# Reading a Binder Interface: Worked Questions on a DUF4442 Domain

## The target and its site

The target is a DUF4442 domain-containing protein from Pseudomonadota.

Target sequence: MNPQHLVLSLWQRWGGFAFGRWCYSRCLGWLVPYSGSISANVLQLKPGYALVSLRDRRAVRNHLHSIHALALANLGELSSGLAMMAALPNNIKAIVTKLEVTYLKKARGQVHAEGFANPPTHIVEPTEHIVSAAIKDDGGDVVATLQIVWQLKPEEVVP

The site combines three surfaces. The target's strand T97 to Y103 offers an exposed backbone edge. Beside it lie greasy or aromatic residues, including W30, L64, A69 and Y103. Around them are polar and basic groups: N62, H63, H68, K105 and K106.

The binder is an 82-residue minibinder.

Starting design: DTIVIIVPVDDLSALIKIGFYIDELITYSDIAVTLTIEIYENDDGDYFYEIEIKFLGRWDDEDDEDDDRDDRDDRDDRDDRD

Structure prediction before any mutation:
Amino acid sequence: MNPQHLVLSLWQRWGGFAFGRWCYSRCLGWLVPYSGSISANVLQLKPGYALVSLRDRRAVRNHLHSIHALALANLGELSSGLAMMAALPNNIKAIVTKLEVTYLKKARGQVHAEGFANPPTHIVEPTEHIVSAAIKDDGGDVVATLQIVWQLKPEEVVP
Amino acid sequence: DTIVIIVPVDDLSALIKIGFYIDELITYSDIAVTLTIEIYENDDGDYFYEIEIKFLGRWDDEDDEDDDRDDRDDRDDRDDRD
Repeated sequence: MNPQHLVLSLWQRWGGFAFGRWCYSRCLGWLVPYSGSISANVLQLKPGYALVSLRDRRAVRNHLHSIHALALANLGELSSGLAMMAALPNNIKAIVTKLEVTYLKKARGQVHAEGFANPPTHIVEPTEHIVSAAIKDDGGDVVATLQIVWQLKPEEVVP
Repeated sequence: DTIVIIVPVDDLSALIKIGFYIDELITYSDIAVTLTIEIYENDDGDYFYEIEIKFLGRWDDEDDEDDDRDDRDDRDDRDDRD
């Protein structure tokens, strides 16, 4: 089973209740090196869209009372990556090749990342696709924005 | 201004150090910062991160240019969910 099916399949089993969302978020932490350390929670997931929250806890707070810059980057990558993987057909492989984060203000309190992706459903050659995320604080202000470049490749047919 | 740093993909400690560096830049510089990370392969087949830090020169939070502000630890005021 391709990872794209696992992302959406696991969400359909676990995403309907709070403990299941917590477990899903912890399993993602094993697959993405930094996301487990930030204690992010997936709140919504569907093809092309993901909503992920990050609590302002001491584990993700820097000594200057703001959320770590890498925690914000990880959160945005997680939300856009989930949106991308949930929309991506089984016969397309994808890898991140470039990540761009613009930090606009200090992040305090709980933040929410919205990830957006609209990948092609059919490709015949390696193709770049750009997905995005926006991270907002509780006041509705955008604290960071992301653009993430994926390299999409058709799944090679093994004879 | 733009800072470009190239590190091998298997050098995880370099990535962690860059993360701490970005965090301090955001906190101390009070300007918008763009971090770009790109993976590429050189002619020998080795993979590298190209890391670019761009300072946008924008001041979107100007309430702390005055050093007379109270800067004591206000964690108790901020952490109201403990």

Its strand 2 pairs with the target's strand through V33, L35, I37 and I39, while helix 1 covers A69, Y103 and L64. A long, mostly acidic tail follows. This is the first working design; each variant below is compared with the working design of its moment. All the structures, gains, losses and ties described here are computed estimates, not measurements.

## Helix 1 and the paired strand

A colleague asks for a check: is the T27S/D74Q variant, changed in helix 1 and the tail, a better binder than the working design?

Result: No, the two are predicted to be on par, so the working design stays. Both T27 and S27 pack on the target's L64, and neither D74 nor Q74 holds a steady contact. Serine keeps threonine's hydroxyl, which may be why so little changes.

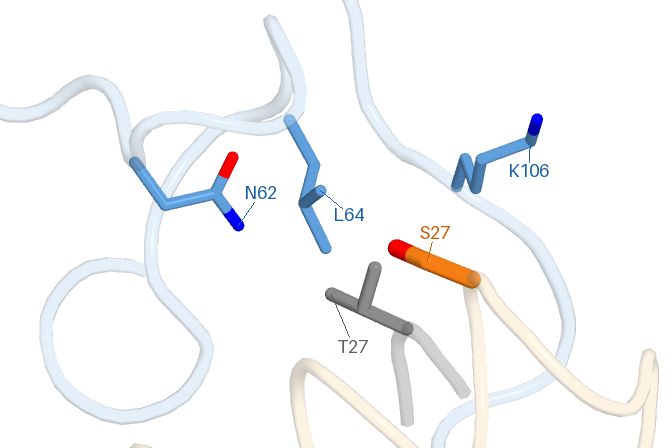
T27S, with the old side chain gray, the new one orange and the target's N62, L64 and K106 blue. Throughout, dashed lines are the polar contacts of just the one model drawn; some don't hold up in repeat predictions, and the text doesn't count them.

Is I22V/I39A, one replacement in helix 1 and one in strand 2, favourable for binding the target?

Result: Yes, favourable by prediction, and this variant becomes the working design. V22 still packs on the target's A69 and Y103, and A39 keeps the backbone pairing with T97. As the pose shifts, the binder's D30 gains a salt bridge with K106 and V33 packs on Y103. Smaller side chains may let the binder settle closer, but the two replacements are not separated.

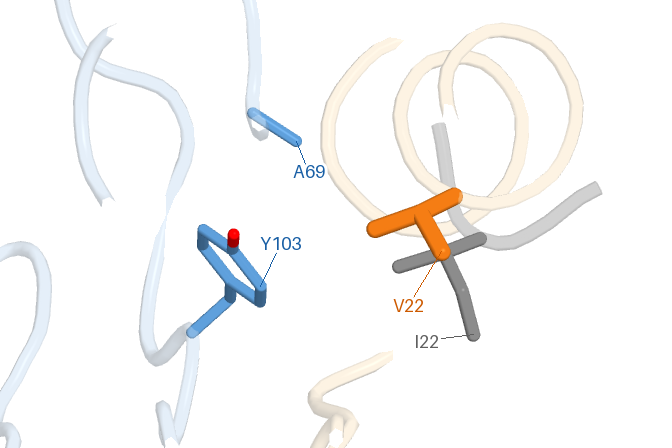
I22V beside the target's A69 and Y103.

Could A32Y/I37V, both in strand 2, give the binder a tighter hold on the target?

Result: No, a looser hold is predicted, and the working design is kept. Before the change, I37 packs on the target's W30 and pairs through its backbone with L99, while A32 lies lightly against Y103 and L104. The variant's interface is not predicted clearly enough to list new contacts. Tyrosine is far bulkier than alanine, so crowding at 32 is one possible reason.

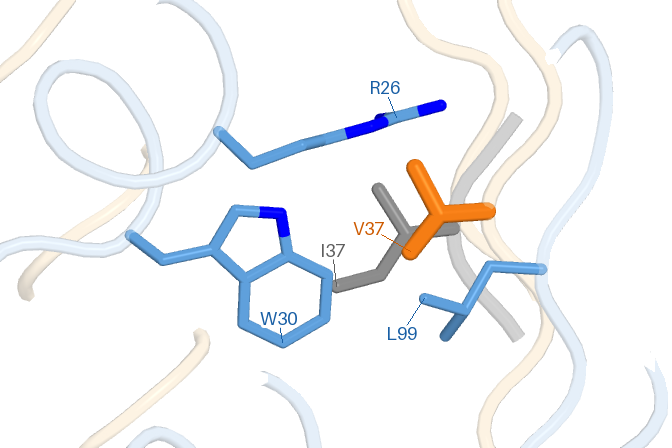
I37V, drawn with the target's R26, W30 and L99.

Should L15Y/I37W, in helix 1 and strand 2, go into the next affinity-maturation round?

Result: No; it is predicted to undermine binding badly, and the working design does not change. L15 starts with only light contact to the target's W30 and L70, whereas I37 packs on W30 and pairs with L99. No reliable arrangement emerges for Y15 or W37. Two large aromatic side chains may simply need more room than this surface gives.

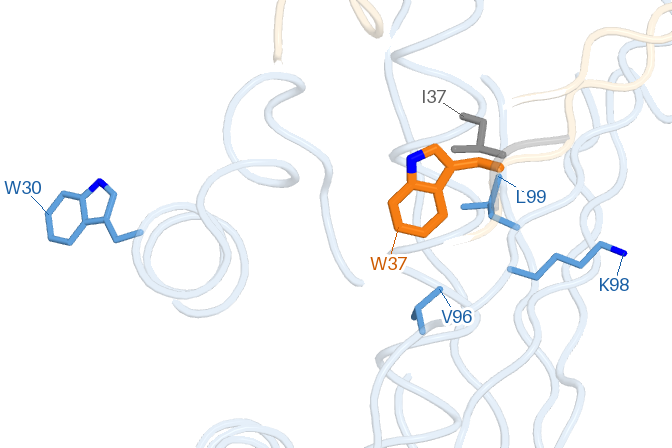
I37W, drawn with the target's W30, V96, K98 and L99.

## The tail, helix 1 and strand 2

Estimate whether R75E, a charge reversal in the tail, improves, impairs or maintains binding.

Result: It likely maintains binding, and the working design stands. Neither R75 nor E75 has a steady contact with the target. With no close partner, the reversed charge probably has little to act on.

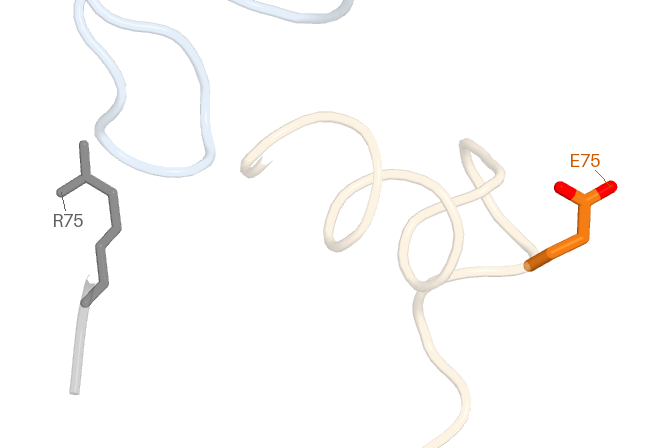
R75E, with the old binder laid onto the new pose and no target residue close enough to be drawn.

Does the V22M/T27L variant, with two replacements in helix 1, bind better than the working design?

Result: No, it is predicted to be the poorer binder and is set aside. V22 packs on the target's A69 and Y103; T27 packs on L64 and K106. The model gives no dependable placement for M22 or L27. Leucine lacks threonine's hydroxyl, a plausible handicap beside polar groups, though methionine may share the blame.

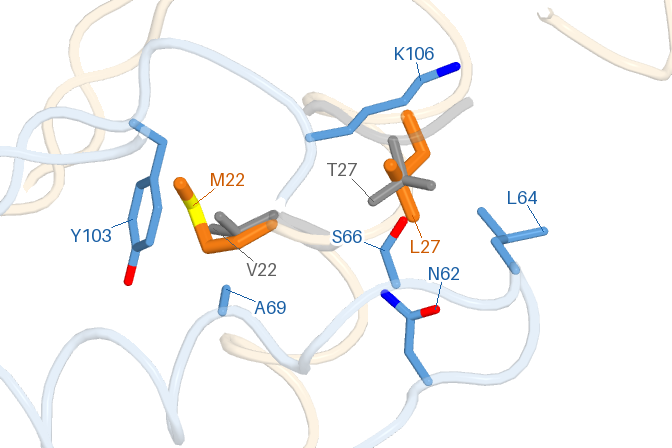
T27L and V22M, drawn with the target's N62, L64, S66, A69, Y103 and K106.

Is I37T/I51L, in strands 2 and 3, a favourable change for binding the target?

Result: No, it is predicted to be strongly unfavourable, so the working design remains. I37 supplies packing on the target's W30 as well as backbone pairing with L99; I51 has no steady contact. The variant's contacts cannot be read with confidence. Threonine is more polar than isoleucine, which may suit W30 less well.

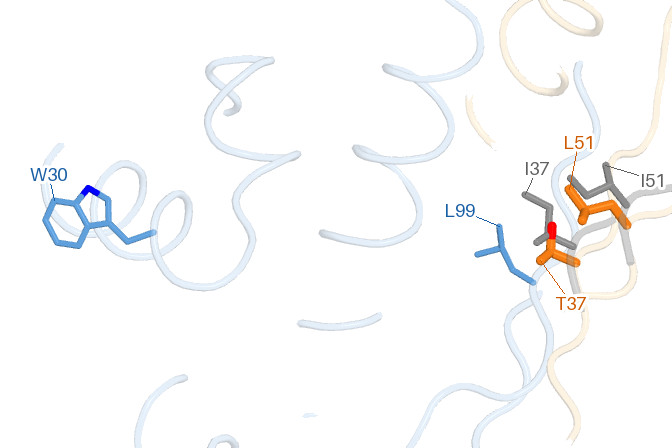
I37T and I51L, drawn with the target's W30 and L99.

Could E41I/D61S, in strand 2 and the loop after strand 3, tighten the hold on the target?

Result: No, the predicted hold is looser, and neither replacement is carried forward. E41 and I41 both lack steady contacts, while D61 loses its light touch on the target's K105. In the shifted pose, F20 packs on N62 and I26 on K105 and K106, but D23 loses its hydrogen bond to H68, D30 its salt bridge with K106, and V33 its packing on Y103. Losing an acidic group near lysines may contribute.

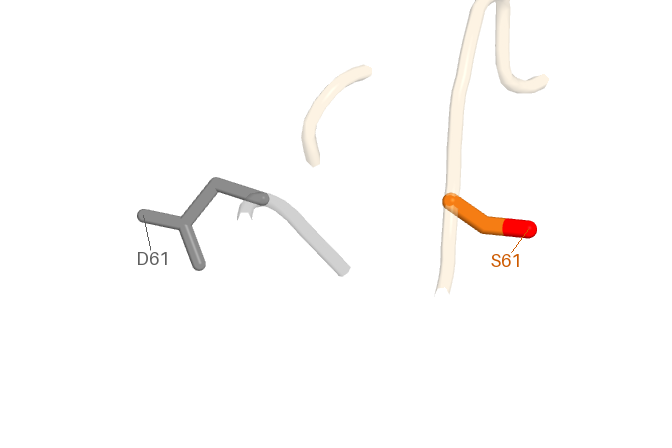
D61S, with the old binder laid onto the new pose and no target residue close enough to be drawn.

Should F20Q/I26R, both in helix 1, enter the affinity-maturation round?

Result: No; binding is predicted to suffer, and the working design is unchanged. F20 packs on the target's H63, but Q20 only grazes H63 and H68. R26 keeps the packing on Y103 and its side chain adds a hydrogen bond to K105's backbone. Elsewhere, D23 loses H68, D30 loses K106 and V33 loses Y103. Arginine's positive charge may be unwelcome so near K105 and K106.

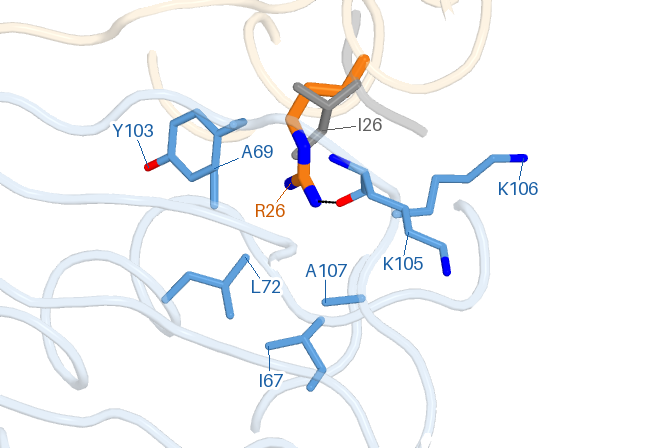
I26R, drawn with the target's I67, A69, L72, Y103, K105, K106 and A107.

## The loop at 59 and the face of helix 1

Estimate whether W59Y, in the loop after strand 3, improves, impairs or maintains binding.

Result: It likely improves binding by a large margin, and Y59 joins the working design. Both W59 and Y59 pack on the target's L104 and K105, but Y59's side chain also hydrogen-bonds to K106's backbone. The pose shifts, D61 forms a salt bridge with K106, and I26 packs on K105 and K106. Tyrosine keeps an aromatic ring while adding a hydroxyl, a likely reason for the gain.

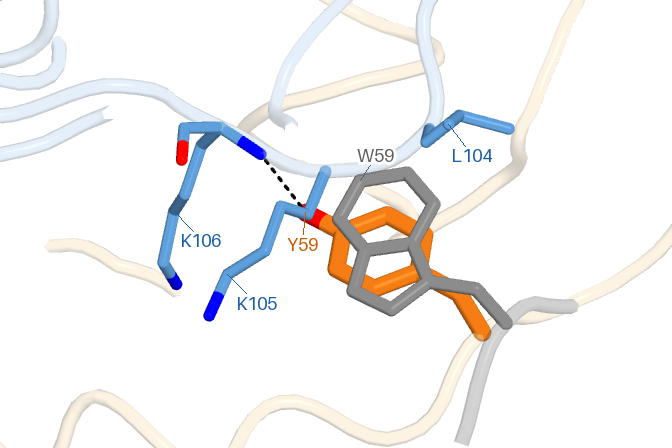
W59Y, drawn with the target's L104, K105 and K106.

Is the L15M/Y28R variant, changed at two points in helix 1, a better binder than the working design?

Result: Yes, it is the better binder by prediction and becomes the working design. L15 lightly touches the target's L70, whereas M15 packs on W30. Y28 makes slight contact with L64, whereas R28 packs on it. T27's backbone also gains a hydrogen bond to K106. Methionine's flexibility may help it fit against W30, but the pair shares the credit.

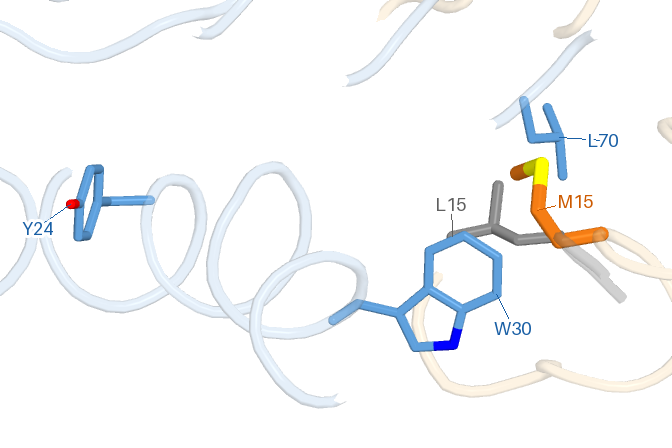
L15M, drawn with the target's Y24, W30 and L70.

## Strands 2 and 3, with their neighbours

Is A32W/Y47F, in strands 2 and 3, a favourable change for binding the target?

Result: No, it is predicted to be markedly unfavourable, and the working design holds. W32 keeps A32's packing on the target's L104 and adds a side-chain hydrogen bond to that residue's backbone. Yet F47 loses Y47's packing on F19, D23 loses A69, T27's backbone loses K106, and V33 loses Y103. Tryptophan's bulk may disturb the surrounding fit.

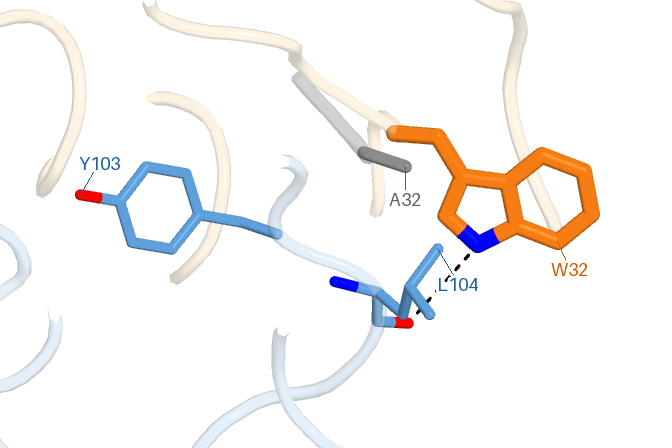
A32W, drawn with the target's Y103 and L104.

Could F20L/A32R, in helix 1 and strand 2, give the binder a tighter hold?

Result: No, a looser hold is expected, so the working design continues. F20 packs on the target's H63, while L20 scarcely reaches it. R32 still packs on L104, as A32 does. I26 gains A69, but D23 loses A69 and E24 loses H63. Leucine has no aromatic ring to set against H63, which may weaken that corner.

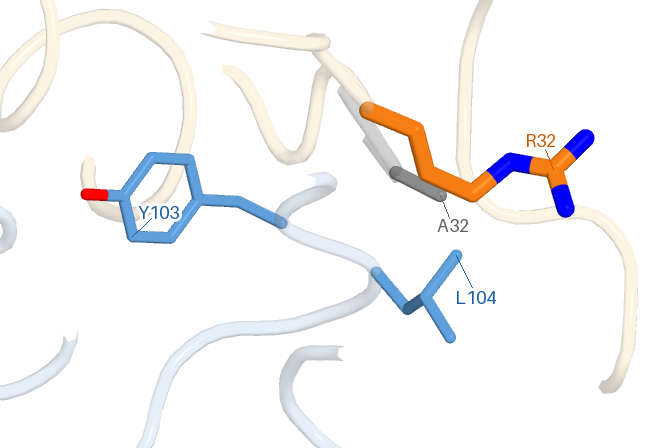
A32R, drawn with the target's Y103 and L104.

Should L56G/D80I, in strand 3 and the tail, go forward for affinity maturation?

Result: No; it is predicted to undermine binding severely, and the working design is retained. L56 gives up a light contact with the target's T102, and D80 one with the target's R58. E24 also loses H63, while T27 loses its hydrogen bond to N62 and its backbone bond to K106. Isoleucine cannot offer R58 a negative charge, but that may be only part of the loss.

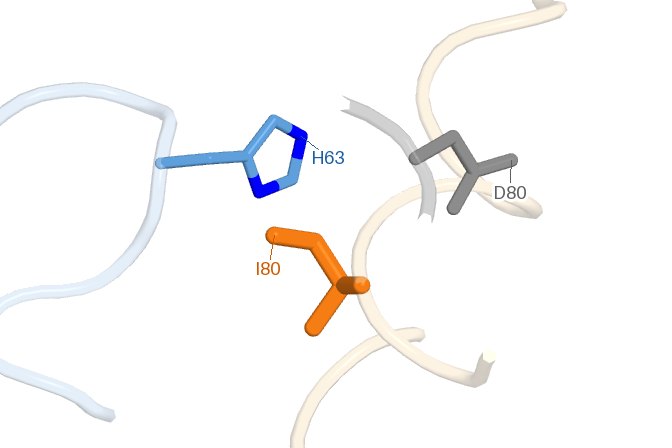
D80I, with the old binder laid onto the new pose and the target's H63 drawn.

Estimate whether I26V, in helix 1, improves, impairs or maintains binding.

Result: It likely maintains binding, and I26 stays in the working design. I26 packs on the target's Y103; V26 does so too and also reaches K105. The two side chains are similarly greasy, so a near-tie is reasonable.

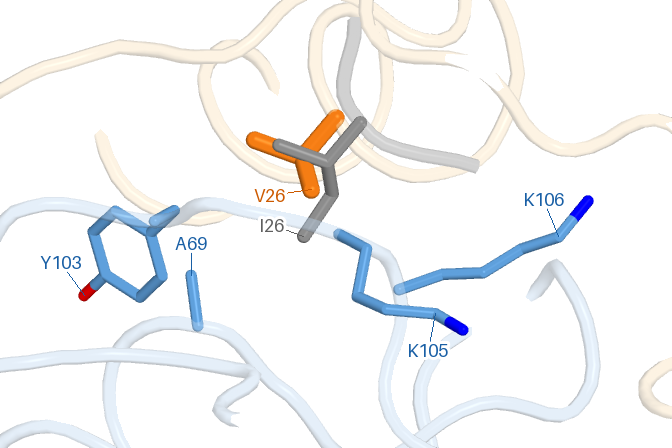
I26V, drawn with the target's A69, Y103, K105 and K106.

## The acidic tail and position 27

Does the E62A/R75E variant, changed in the loop and tail, outperform the working design?

Result: No, they are predicted to be on par, and the working design is kept. None of the old or new side chains has a steady contact with the target. The pose shifts, but these positions probably lie too far from the target to matter much.

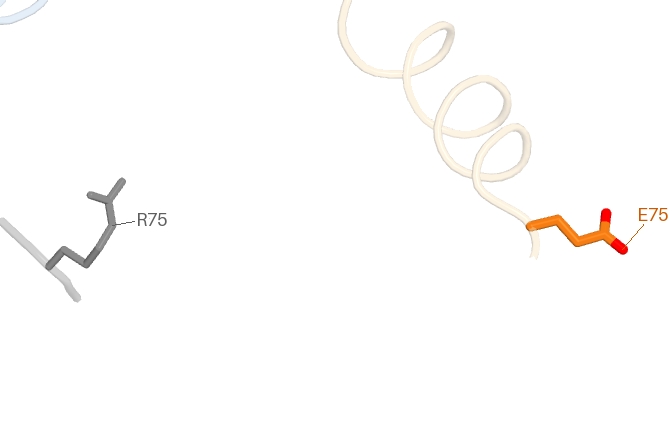
R75E, with the old binder laid onto the new pose and no target residue close enough to be drawn.

Is T27A/R78E, in helix 1 and the tail, favourable for binding the target?

Result: No, it is predicted to be highly unfavourable, and the working design remains. T27 hydrogen-bonds to the target's N62, packs on L64 and K106, and bonds to K106 through its backbone. A27 keeps only L64. R28 loses L64, D30 loses K106, and V33 loses Y103. R78 and E78 both lack steady contacts. Alanine has no hydroxyl to replace threonine's, a likely part of the loss.

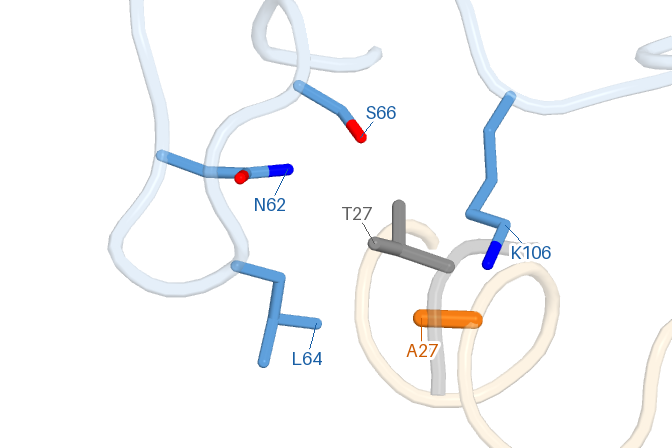
T27A, drawn with the target's N62, L64, S66 and K106.

## The assembled interface

The best design overall is the working design that carries L15M, I22V, Y28R, I39A and W59Y. It is predicted to bind far better than the starting design.

Final design: DTIVIIVPVDDLSAMIKIGFYVDELITRSDIAVTLTIEAYENDDGDYFYEIEIKFLGRYDDEDDEDDDRDDRDDRDDRDDRD

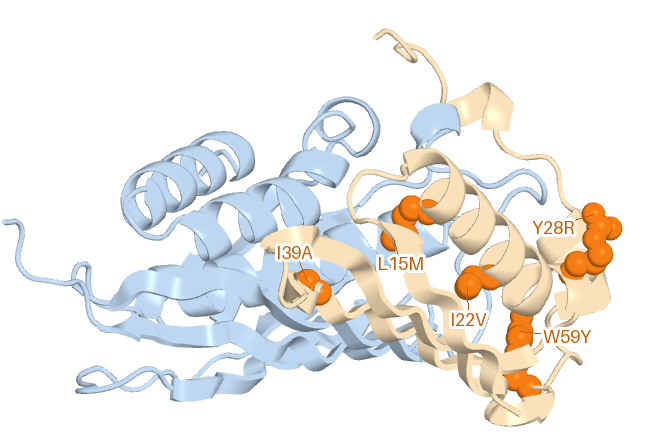
The whole final complex, with the target pale blue, the binder pale orange and the side chains that differ from the start shown as orange spheres.

## What this target wants from a binder

The predictions favor a strand paired with the target's T97 to Y103, through binder positions 33, 35, 37 and 39. At 37, isoleucine packs on W30; valine, tryptophan and threonine all appear in losing variants, though always with a partner replacement. At 32, small alanine looks safest, since tyrosine, tryptophan and arginine all accompany losses.

On helix 1, the predictions favor a compact greasy residue at 22, an aromatic at 20 facing H63, and isoleucine or valine at 26. Position 27 seems to want a small side chain with a hydroxyl: serine is tolerated, while leucine and alanine appear in losing pairs. M15 and R28 are favoured together, with their separate shares unknown. D23 and D30 suit the target's polar and basic groups.

Y59 is the clearest single lesson: an aromatic ring with a hydroxyl serves L104, K105 and K106. Acidic residues near the target's arginines and lysines also look useful, with D73 and D77 modelled in salt bridges to the target's R61 and R58. Position 75, by contrast, tolerates a charge reversal. The main things to avoid are bulk at 32, lost greasy packing at 37, a missing hydroxyl at 27 and added positive charge at 26.